Nanobody variants against an exosome subunit from Euryarchaeota

A phenylalanine on one strand of the target, an exosome subunit from Euryarchaeota, offered an aromatic face in a site otherwise rich in charged side chains. The binder was a nanobody of 117 residues. All structures and binding effects described here were computed, and none has been tested by experiment.

Target sequence: MFHWLEVRAFCHATEDEEKVVAAMRTVLPEGEIRREKLGGHFGNPIVSLVARTERAADIRAVWCRLAQALGRDEILRGVAARLDEDAVFHMRLDKQRAFGGELTPAAEGDVIDVRAKVAAYPKKPEVVGRVFREFVEAL

Starting nanobody: QVQLQESGGGLVQPGGSLRLSCAASGSITSDSIVGWYRQAPGKQREPVAISLTEDNTKYAEPVKGRFTISRDNAQNKVYLQMNSLKPEDTAVYYCWLKRIFSEPESWGQGTQVTVSS

Folding the sequences together gives this model.
């Protein structure tokens, strides 16, 4: 159903990296988090954090958690707008609420970004969207 | 490696505006972090604005509220709108691109901005 799922966040100099990681783990509890420090040039370092899984069971568990917390209707809201041309679905979660363990949708800005590559053939928007919708509806 | 080409620099009076453009030879994607740096004569290159995502931007304190970074991923372009320019903004401005977990980062050749009466 999916080739991979990623959970991404930036950790700013004013934030506790362990808290950002813990928030990401609320979405994807296991696996390696890749870390890259970006802010050596900007004066206040910014750290990029990416958790990734290619395991189908892990990916399904993430979607089950998001469906439980947000509802399937929220996940399906505006699927075409959240699906990019590479068949990657993007869902954004409120970072500050996630520090408290609460999964809540966010529109833009400094978020926890959930990305999932939909496995669909052909890779046309209407096919990819249908595959994703059917998966979410069956959760 | 992505190649970057800046344009839009020039001479402007204090209080004026300029818009810098940066054309990338390769794709700017959701994994791309883009930014603008500047270097005044005799000084080290310093960050001006960075776009972590299309919706998540950071600015150096001296330019907050006056400069706006933006990007057009479909056209592989990065912009810097510079308003209320001051003589202190005089520098060579460089476009910068970094793909997360990828090396090397890319730098443009620079475009001169001069703010003078």
């Amino acid at each position: 159903m999916f080739h991979w799922l990623e959970v991404r966040a930036f950790c700013h100099a004013t934030e506790d990296e362990e808290k950002v990681v813990a928030a990401m783990r609320t979405v994807l509890p296991e696996g390696e988090i890749r870390r890259e420090k970006l802010g050596g040039h900007f004066g206040n370092p910014i750290v990029s954090l990416v958790a990734r899984t290619e395991r189908a069971a892990d990916i399904r568990a993430v979607w089950c958690r998001l469906a439980q917390a947000l509802g399937r209707d929220e996940i399906l809201r505006g699927v075409a707008a959240r699906l990019d041309e590479d068949a990657v679905f993007h869902m954004r979660l409120d970072k500050q609420r996630a520090f408290g363990g609460e999964l809540t949708p966010a529109a833009e800005g400094d978020v926890i970004d959930v990305r999932a590559k939909v496995a669909a053939y052909p890779k046309k928007p209407e096919v990819v969207g249908r595959v994703f919708r059917e998966f979410v509806e069956a959760l | 490696q992505v190649q970057l080409q800046e344009s839009g620099g020039g001479l402007v009076q204090p209080g004026g505006s300029l818009r810098l453009s940066c054309a990338a030879s390769g794709s700017i994607t959701s994994d791309s972090i883009v930014g603008w740096y500047r270097q005044a004569p005799g000084k080290q290159r310093e960050p001006v604005a960075i776009s972590l995502t299309e919706d998540n931007t950071k600015y150096a304190e001296p330019v907050k509220g006056r400069f706006t970074i933006s990007r057009d991923n479909a056209q592989n372009k990065v912009y810097l709108q510079m308003n209320s320019l001051k003589p202190e903004d005089t520098a060579v401005y460089y476009c910068w691109l970094k793909r997360i977990f990828s090396e090397p980062e890319s730098w443009g050749q620079g475009t001169q901005v001069t703010v003078s009466s």

Numbering is sequential along each chain and follows no antibody scheme. In the starting model, nanobody I33, L52 and I100, one from each CDR, gathered around that phenylalanine, target F10. Nanobody D31 formed salt bridges with target R8 and R115, D55 with target R92, and K98 with target E36. The nanobody's F101 lay along the target strand from R34 to E36, while its Y37, P47, I50 and K58 met the target loop bearing H41 and F42. Mutations were always made in the nanobody, and each variant was built on and compared with the reference, the best design up to that point.

The CDR1 mutation D31->N was strongly disfavored by the calculation. The aspartate had paired with target R8 and R115, and asparagine keeps its shape but gives up its charge. The variant could not be placed reliably on the target, so its contacts were unknown, but the result suggested that this arginine pair called for an acidic partner.

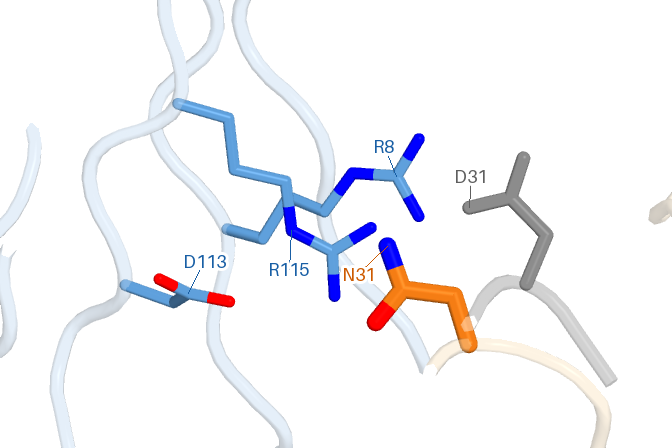
D31->N near target R8, D113 and R115, superposed on the reference pose, with the old side chain in gray, the new one in orange and target residues in blue. Only one of the repeated predictions is pictured each time, with dashes for its possible hydrogen bonds; a bond that most other predictions lack is treated as absent in the text.

A variant combining D31->Y, D55->Y, Y59->W and R99->N was expected to be a much weaker binder. Its position on the target was uncertain. The tyrosines removed the acids that had paired with target R8, R115 and R92, whereas nanobody Y59 and R99 had only grazed target F42 and E36. Loss of the salt bridges was a plausible cause, although the four mutations could not be separated.

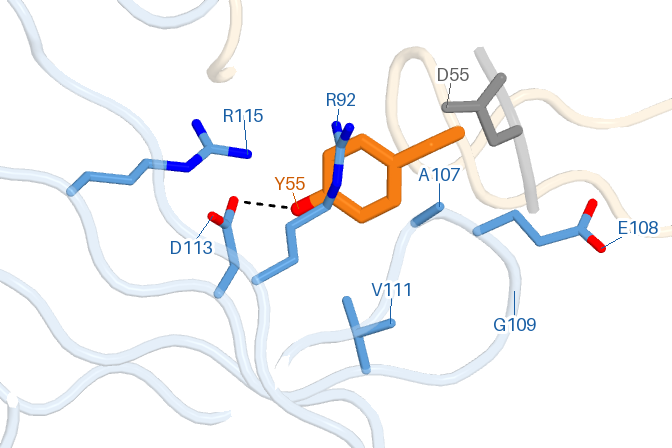
D55->Y with target R92, R115 and the loop around E108.

I100->E, in CDR3, was predicted to destabilize the complex. The isoleucine had rested against target F10, and the glutamate found no lasting partner. The nanobody shifted, bringing its R45 to target F42 and its W96 to target L38, but losing the links from S30 to target R115 and from D31 to target R8. A carboxylate was probably a poor substitute for a hydrocarbon beside the phenyl ring.

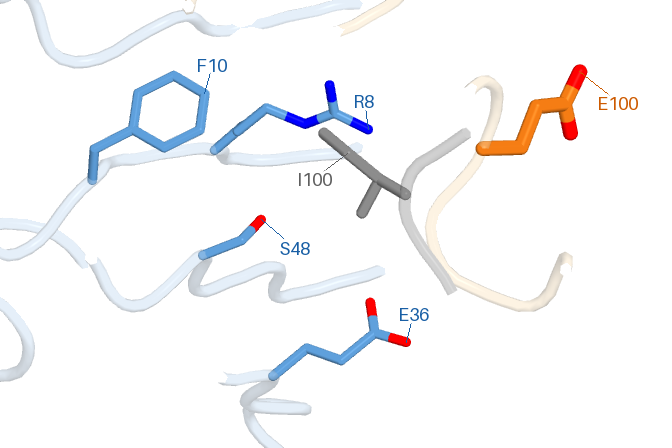
I100->E with target R8, F10, E36 and S48.

Together, L52->A, T53->S, K98->V and E105->R were heavily disfavored by the calculation, and no dependable pose emerged. Alanine shortened the side chain that had covered target F10 and I46, and valine could not replace the lysine's salt bridge with target E36. Nanobody T53 and E105 had made only marginal contact. Either of the larger losses might have mattered, but neither was isolated.

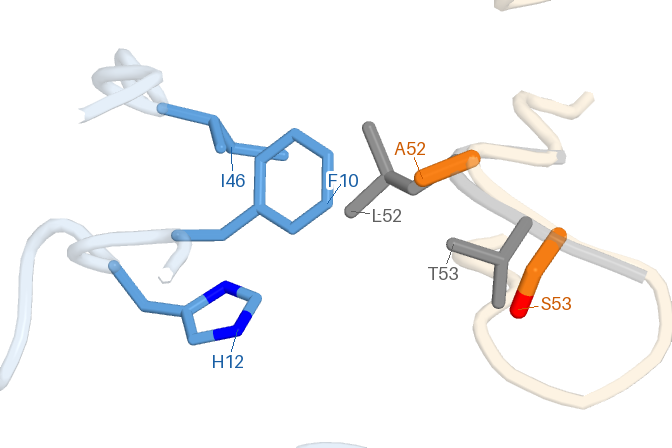
L52->A and T53->S, superposed on the reference pose, with target F10, H12 and I46.

The set S30->I, T53->S, D55->P and K98->Q was predicted to destabilize the complex greatly. It removed the hydroxyl of S30, a residue hydrogen-bonded to target R115, along with the charges that had paired with target R92 and E36. The proline may also have constrained CDR2. With the binding mode unresolved, no single mutation could be blamed, and the starting design remained the reference.

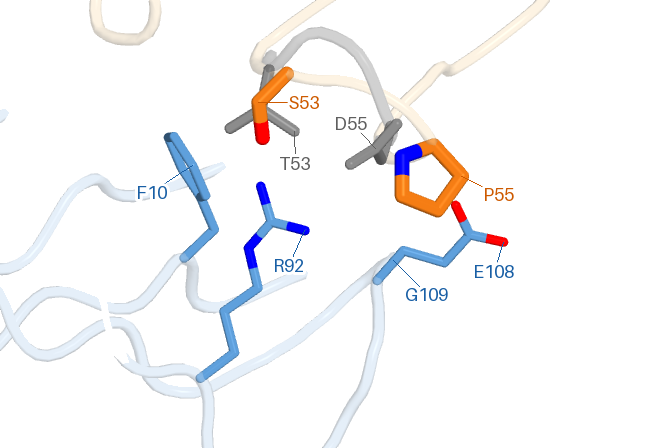
D55->P and T53->S, superposed on the reference pose, with target F10, R92, E108 and G109.

With I100->Y, the nanobody was expected to be a stronger binder. The pose changed, and where isoleucine had touched target F10, tyrosine lay among target W4, V88, H90 and R115 and made a hydrogen bond to D84. CDR1 moved as well: its S27 and T29 reached target D84, while the D31 salt bridge with target R8 was lost. A ring with a polar tip seemed suited to this mixed surface, though the rearrangement may have contributed too. This variant became the reference.

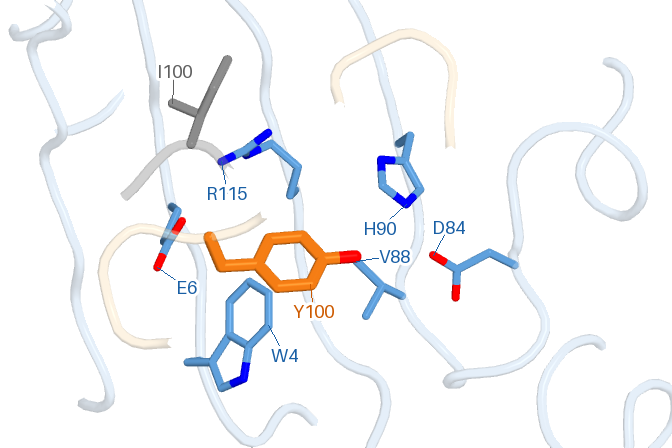
I100->Y, with the earlier nanobody superposed on the new pose, among target W4, E6, D84, V88, H90 and R115.

On this background, D31->N was disfavored by the calculation. The aspartate now had a salt bridge with target R115 and a hydrogen bond to H90, but also sat near the like charge of target D113. Asparagine kept a backbone hydrogen bond to target R8 and made hydrogen bonds to R92 and D113. These apparently did not make up for the salt bridge, in keeping with the earlier preference for an acid here.

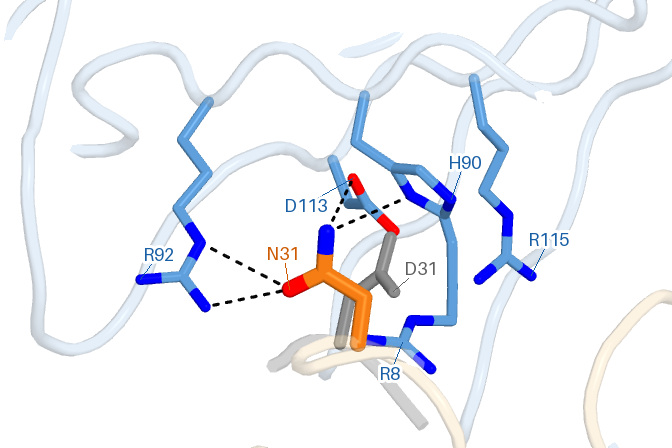
D31->N with target R8, H90, R92, D113 and R115.

S27->D was predicted to destabilize the complex severely. The serine had lain against target D84 and hydrogen-bonded to E85, in an acidic loop that continues with D86. Repulsion of the added carboxylate was a likely explanation, but the modeled placement was too uncertain to confirm it.

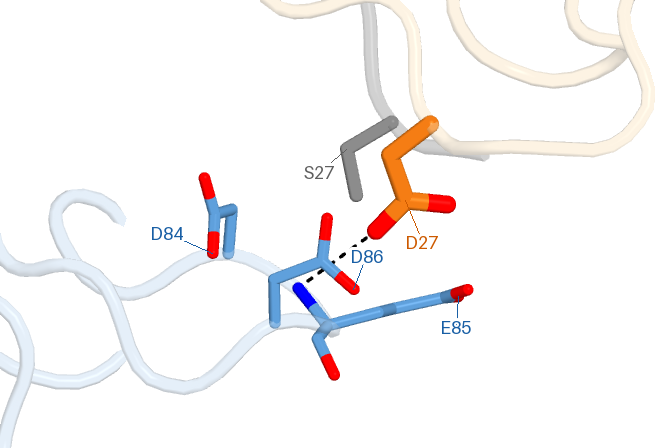
S27->D beside target D84, E85 and D86.

The CDR2 mutation D55->T left predicted binding essentially unchanged. In the reference pose the aspartate no longer paired with target R92 and merely sat near the like charge of target E108. Threonine removed that charge but only brushed target E108 and G109. The reference was retained.

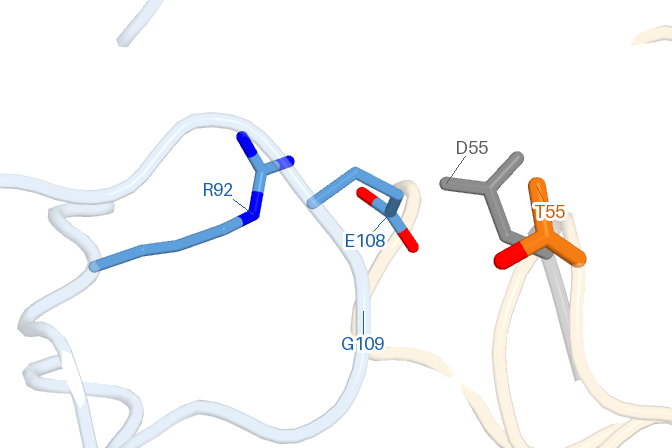
D55->T with target R92, E108 and G109.

A variant carrying G26->E, R99->E, Y100->F and F101->G was expected to be a far weaker binder. Reversing the charge at nanobody position 99 abolished a salt bridge with target D86, and neither new glutamate held a contact. Glycine gave up the ring that had lain on target R34 and V50. In the altered pose, nanobody F100 settled against target R8, F10, S48 and V50. With so much changed, the result did not show whether the tyrosine hydroxyl itself mattered.

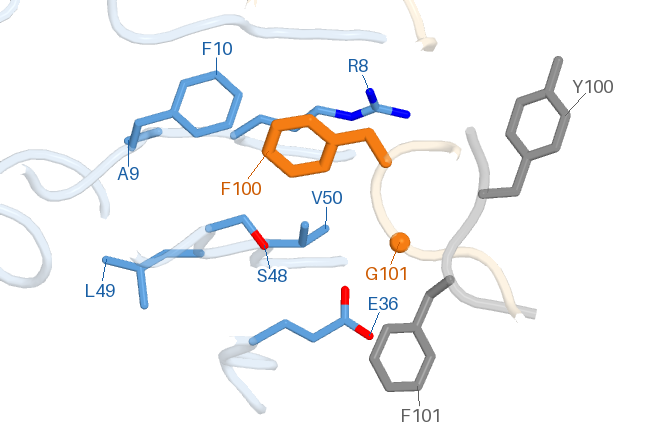
Y100->F and F101->G, with the reference superposed on the new pose, near target R8, F10, E36, S48 and V50.

The calculation strongly disfavored Y100->R. Arginine still touched target W4 and formed salt bridges with D84 and D86, but it lost the tyrosine's contacts with target V88, H90 and R115. The backbone hydrogen bond from nanobody F101 to target E6 also disappeared. Exposed ion pairs were presumably no substitute for the fit of the ring.

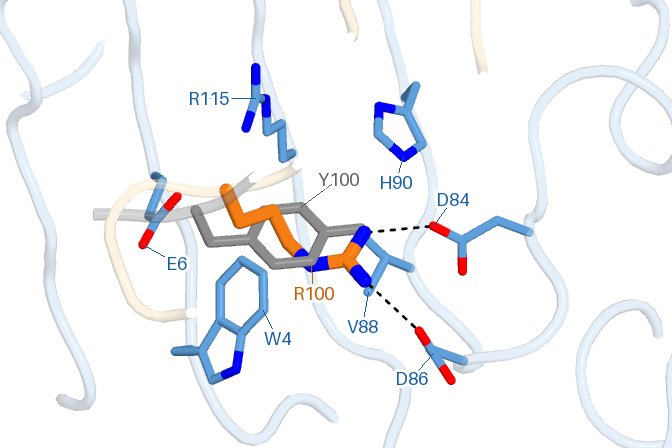
Y100->R with target W4, D84, D86, V88, H90 and R115.

Y100->P was expected to give a weaker binder. Proline left the tyrosine's site and touched only target S48. The nanobody shifted, restoring the salt bridge from its K98 to target E36 while its S27 and T29 came away from target D84. The small, rigid residue probably covered too little surface.

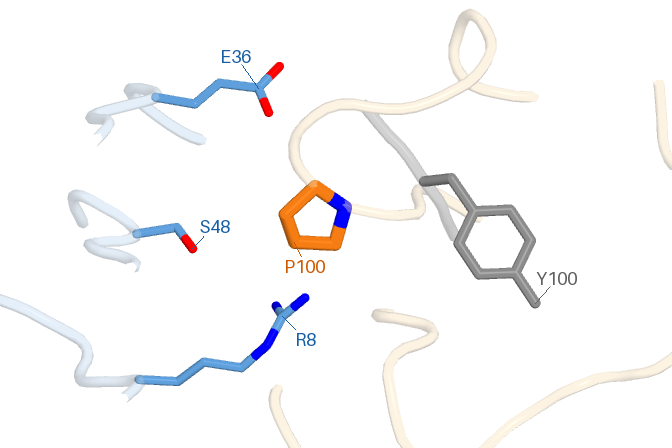
Y100->P, with the reference superposed on the new pose, near target R8, E36 and S48.

In combination, S27->P, T29->S, D55->T and N56->Y were predicted to stabilize the complex. Proline traded the serine's hydrogen bonds for close contact along target D84, E85 and D86, and S29 kept only target H90. Nanobody N56 had lacked a steady partner, whereas Y56 reached target H12 and I46. Nanobody T53 also closed onto target F10, while Y100 lost its hydrogen bond to target D84. The new aromatic contact was a plausible contributor, but only D55->T had been tried alone, with no clear effect. All four mutations passed into the new reference.

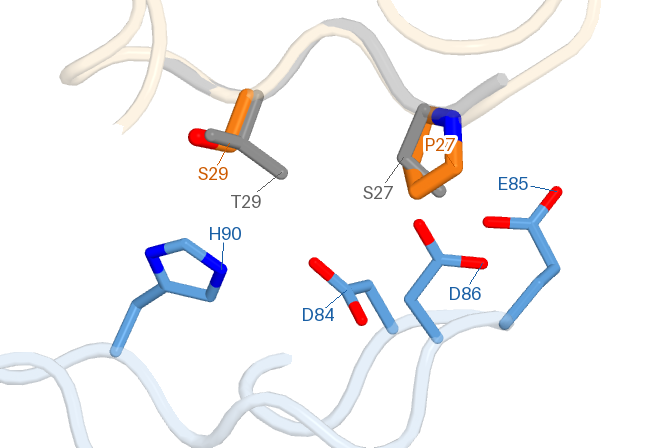
S27->P and T29->S with target D84, E85, D86 and H90.

P104->E, in CDR3, was favored by the calculation. Neither residue made a steady contact with the target, so direct interactions did not explain the gain; removing the proline may have let the loop settle differently. The pose shifted, with nanobody P27 leaving target D84 and D86, S30 gaining a backbone hydrogen bond to target R8, and T55 meeting target E108 and forming a main-chain hydrogen bond with G109. Nanobody Y100 now lay against target F10, L38 and S48. This variant became the reference.

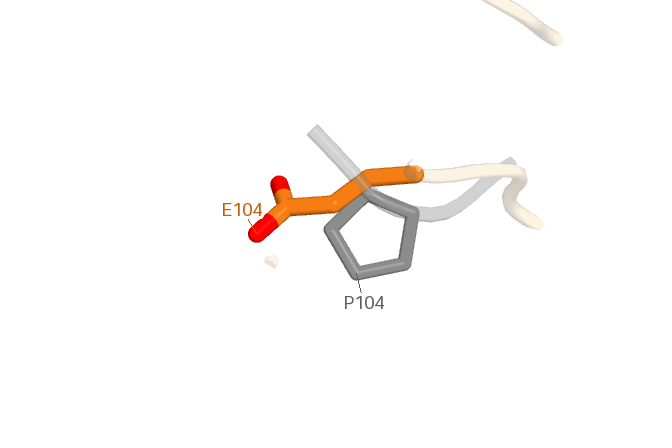
P104->E, with the earlier nanobody superposed on the new pose and no target residue near enough to be drawn.

Y100->W was predicted to destabilize the complex substantially. Tryptophan touched the same target residues as tyrosine, F10, L38 and S48, and nanobody K98 gained contact with target L38, while the backbone hydrogen bond from S30 to target R8 was lost. The larger ring may have fitted less well, but these modest changes hardly accounted for so large an effect.

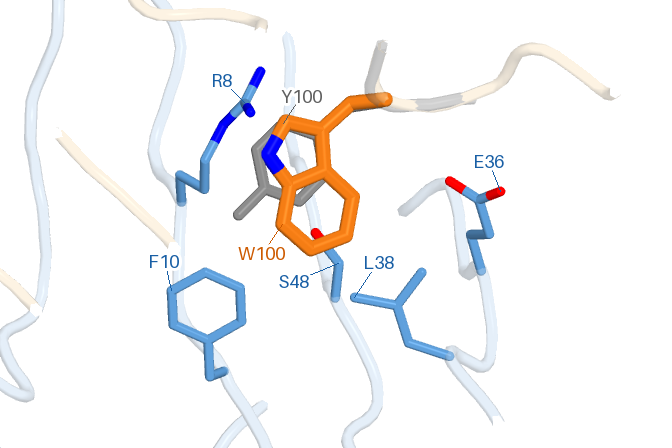
Y100->W with target R8, F10, E36, L38 and S48.

The best design overall carried S27->P, T29->S, D55->T, N56->Y, I100->Y and P104->E. It was expected to be a much stronger binder than the starting nanobody, and its interface was modeled with confidence.

Final nanobody: QVQLQESGGGLVQPGGSLRLSCAASGPISSDSIVGWYRQAPGKQREPVAISLTETYTKYAEPVKGRFTISRDNAQNKVYLQMNSLKPEDTAVYYCWLKRYFSEEESWGQGTQVTVSS

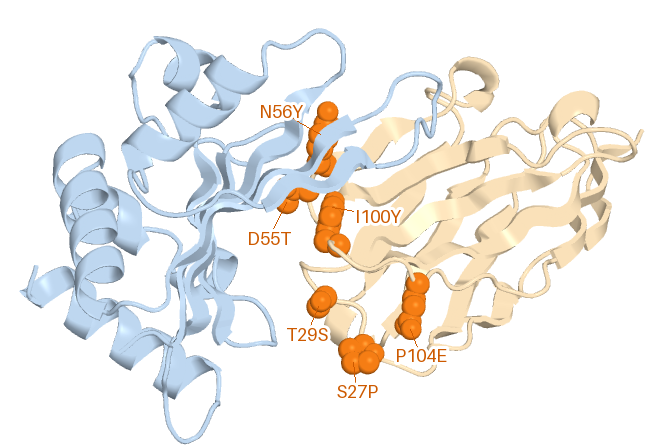
The whole final complex, with the target in pale blue, the nanobody in pale orange and the side chains that differ from the start as orange spheres.

Overall, the predictions favored a binder that surrounded target F10 with uncharged side chains, in the final model L52, T53, Y56 and Y100, with Y56 also hydrogen-bonding to target H12. Tyrosine was preferred at nanobody position 100 over isoleucine, arginine, proline and tryptophan, and glutamate fared worse than isoleucine. An acid at position 31 was favored opposite target R115. Nanobody K98 paired with target E36, F101 covered target R34 to E36 and V50, and Y37, P47, I50, K58 and W96 enclosed the loop bearing target H41 and F42, although none of these was tested singly. Position 55 tolerated a small neutral residue once Y100 was present, and glutamate was preferred to proline at 104 without any steady target contact. The calculations argued against neutralizing D31, placing a charge or a bulkier ring at position 100, and introducing an acid at position 27 when it faced the target's acidic D84 to D86 loop.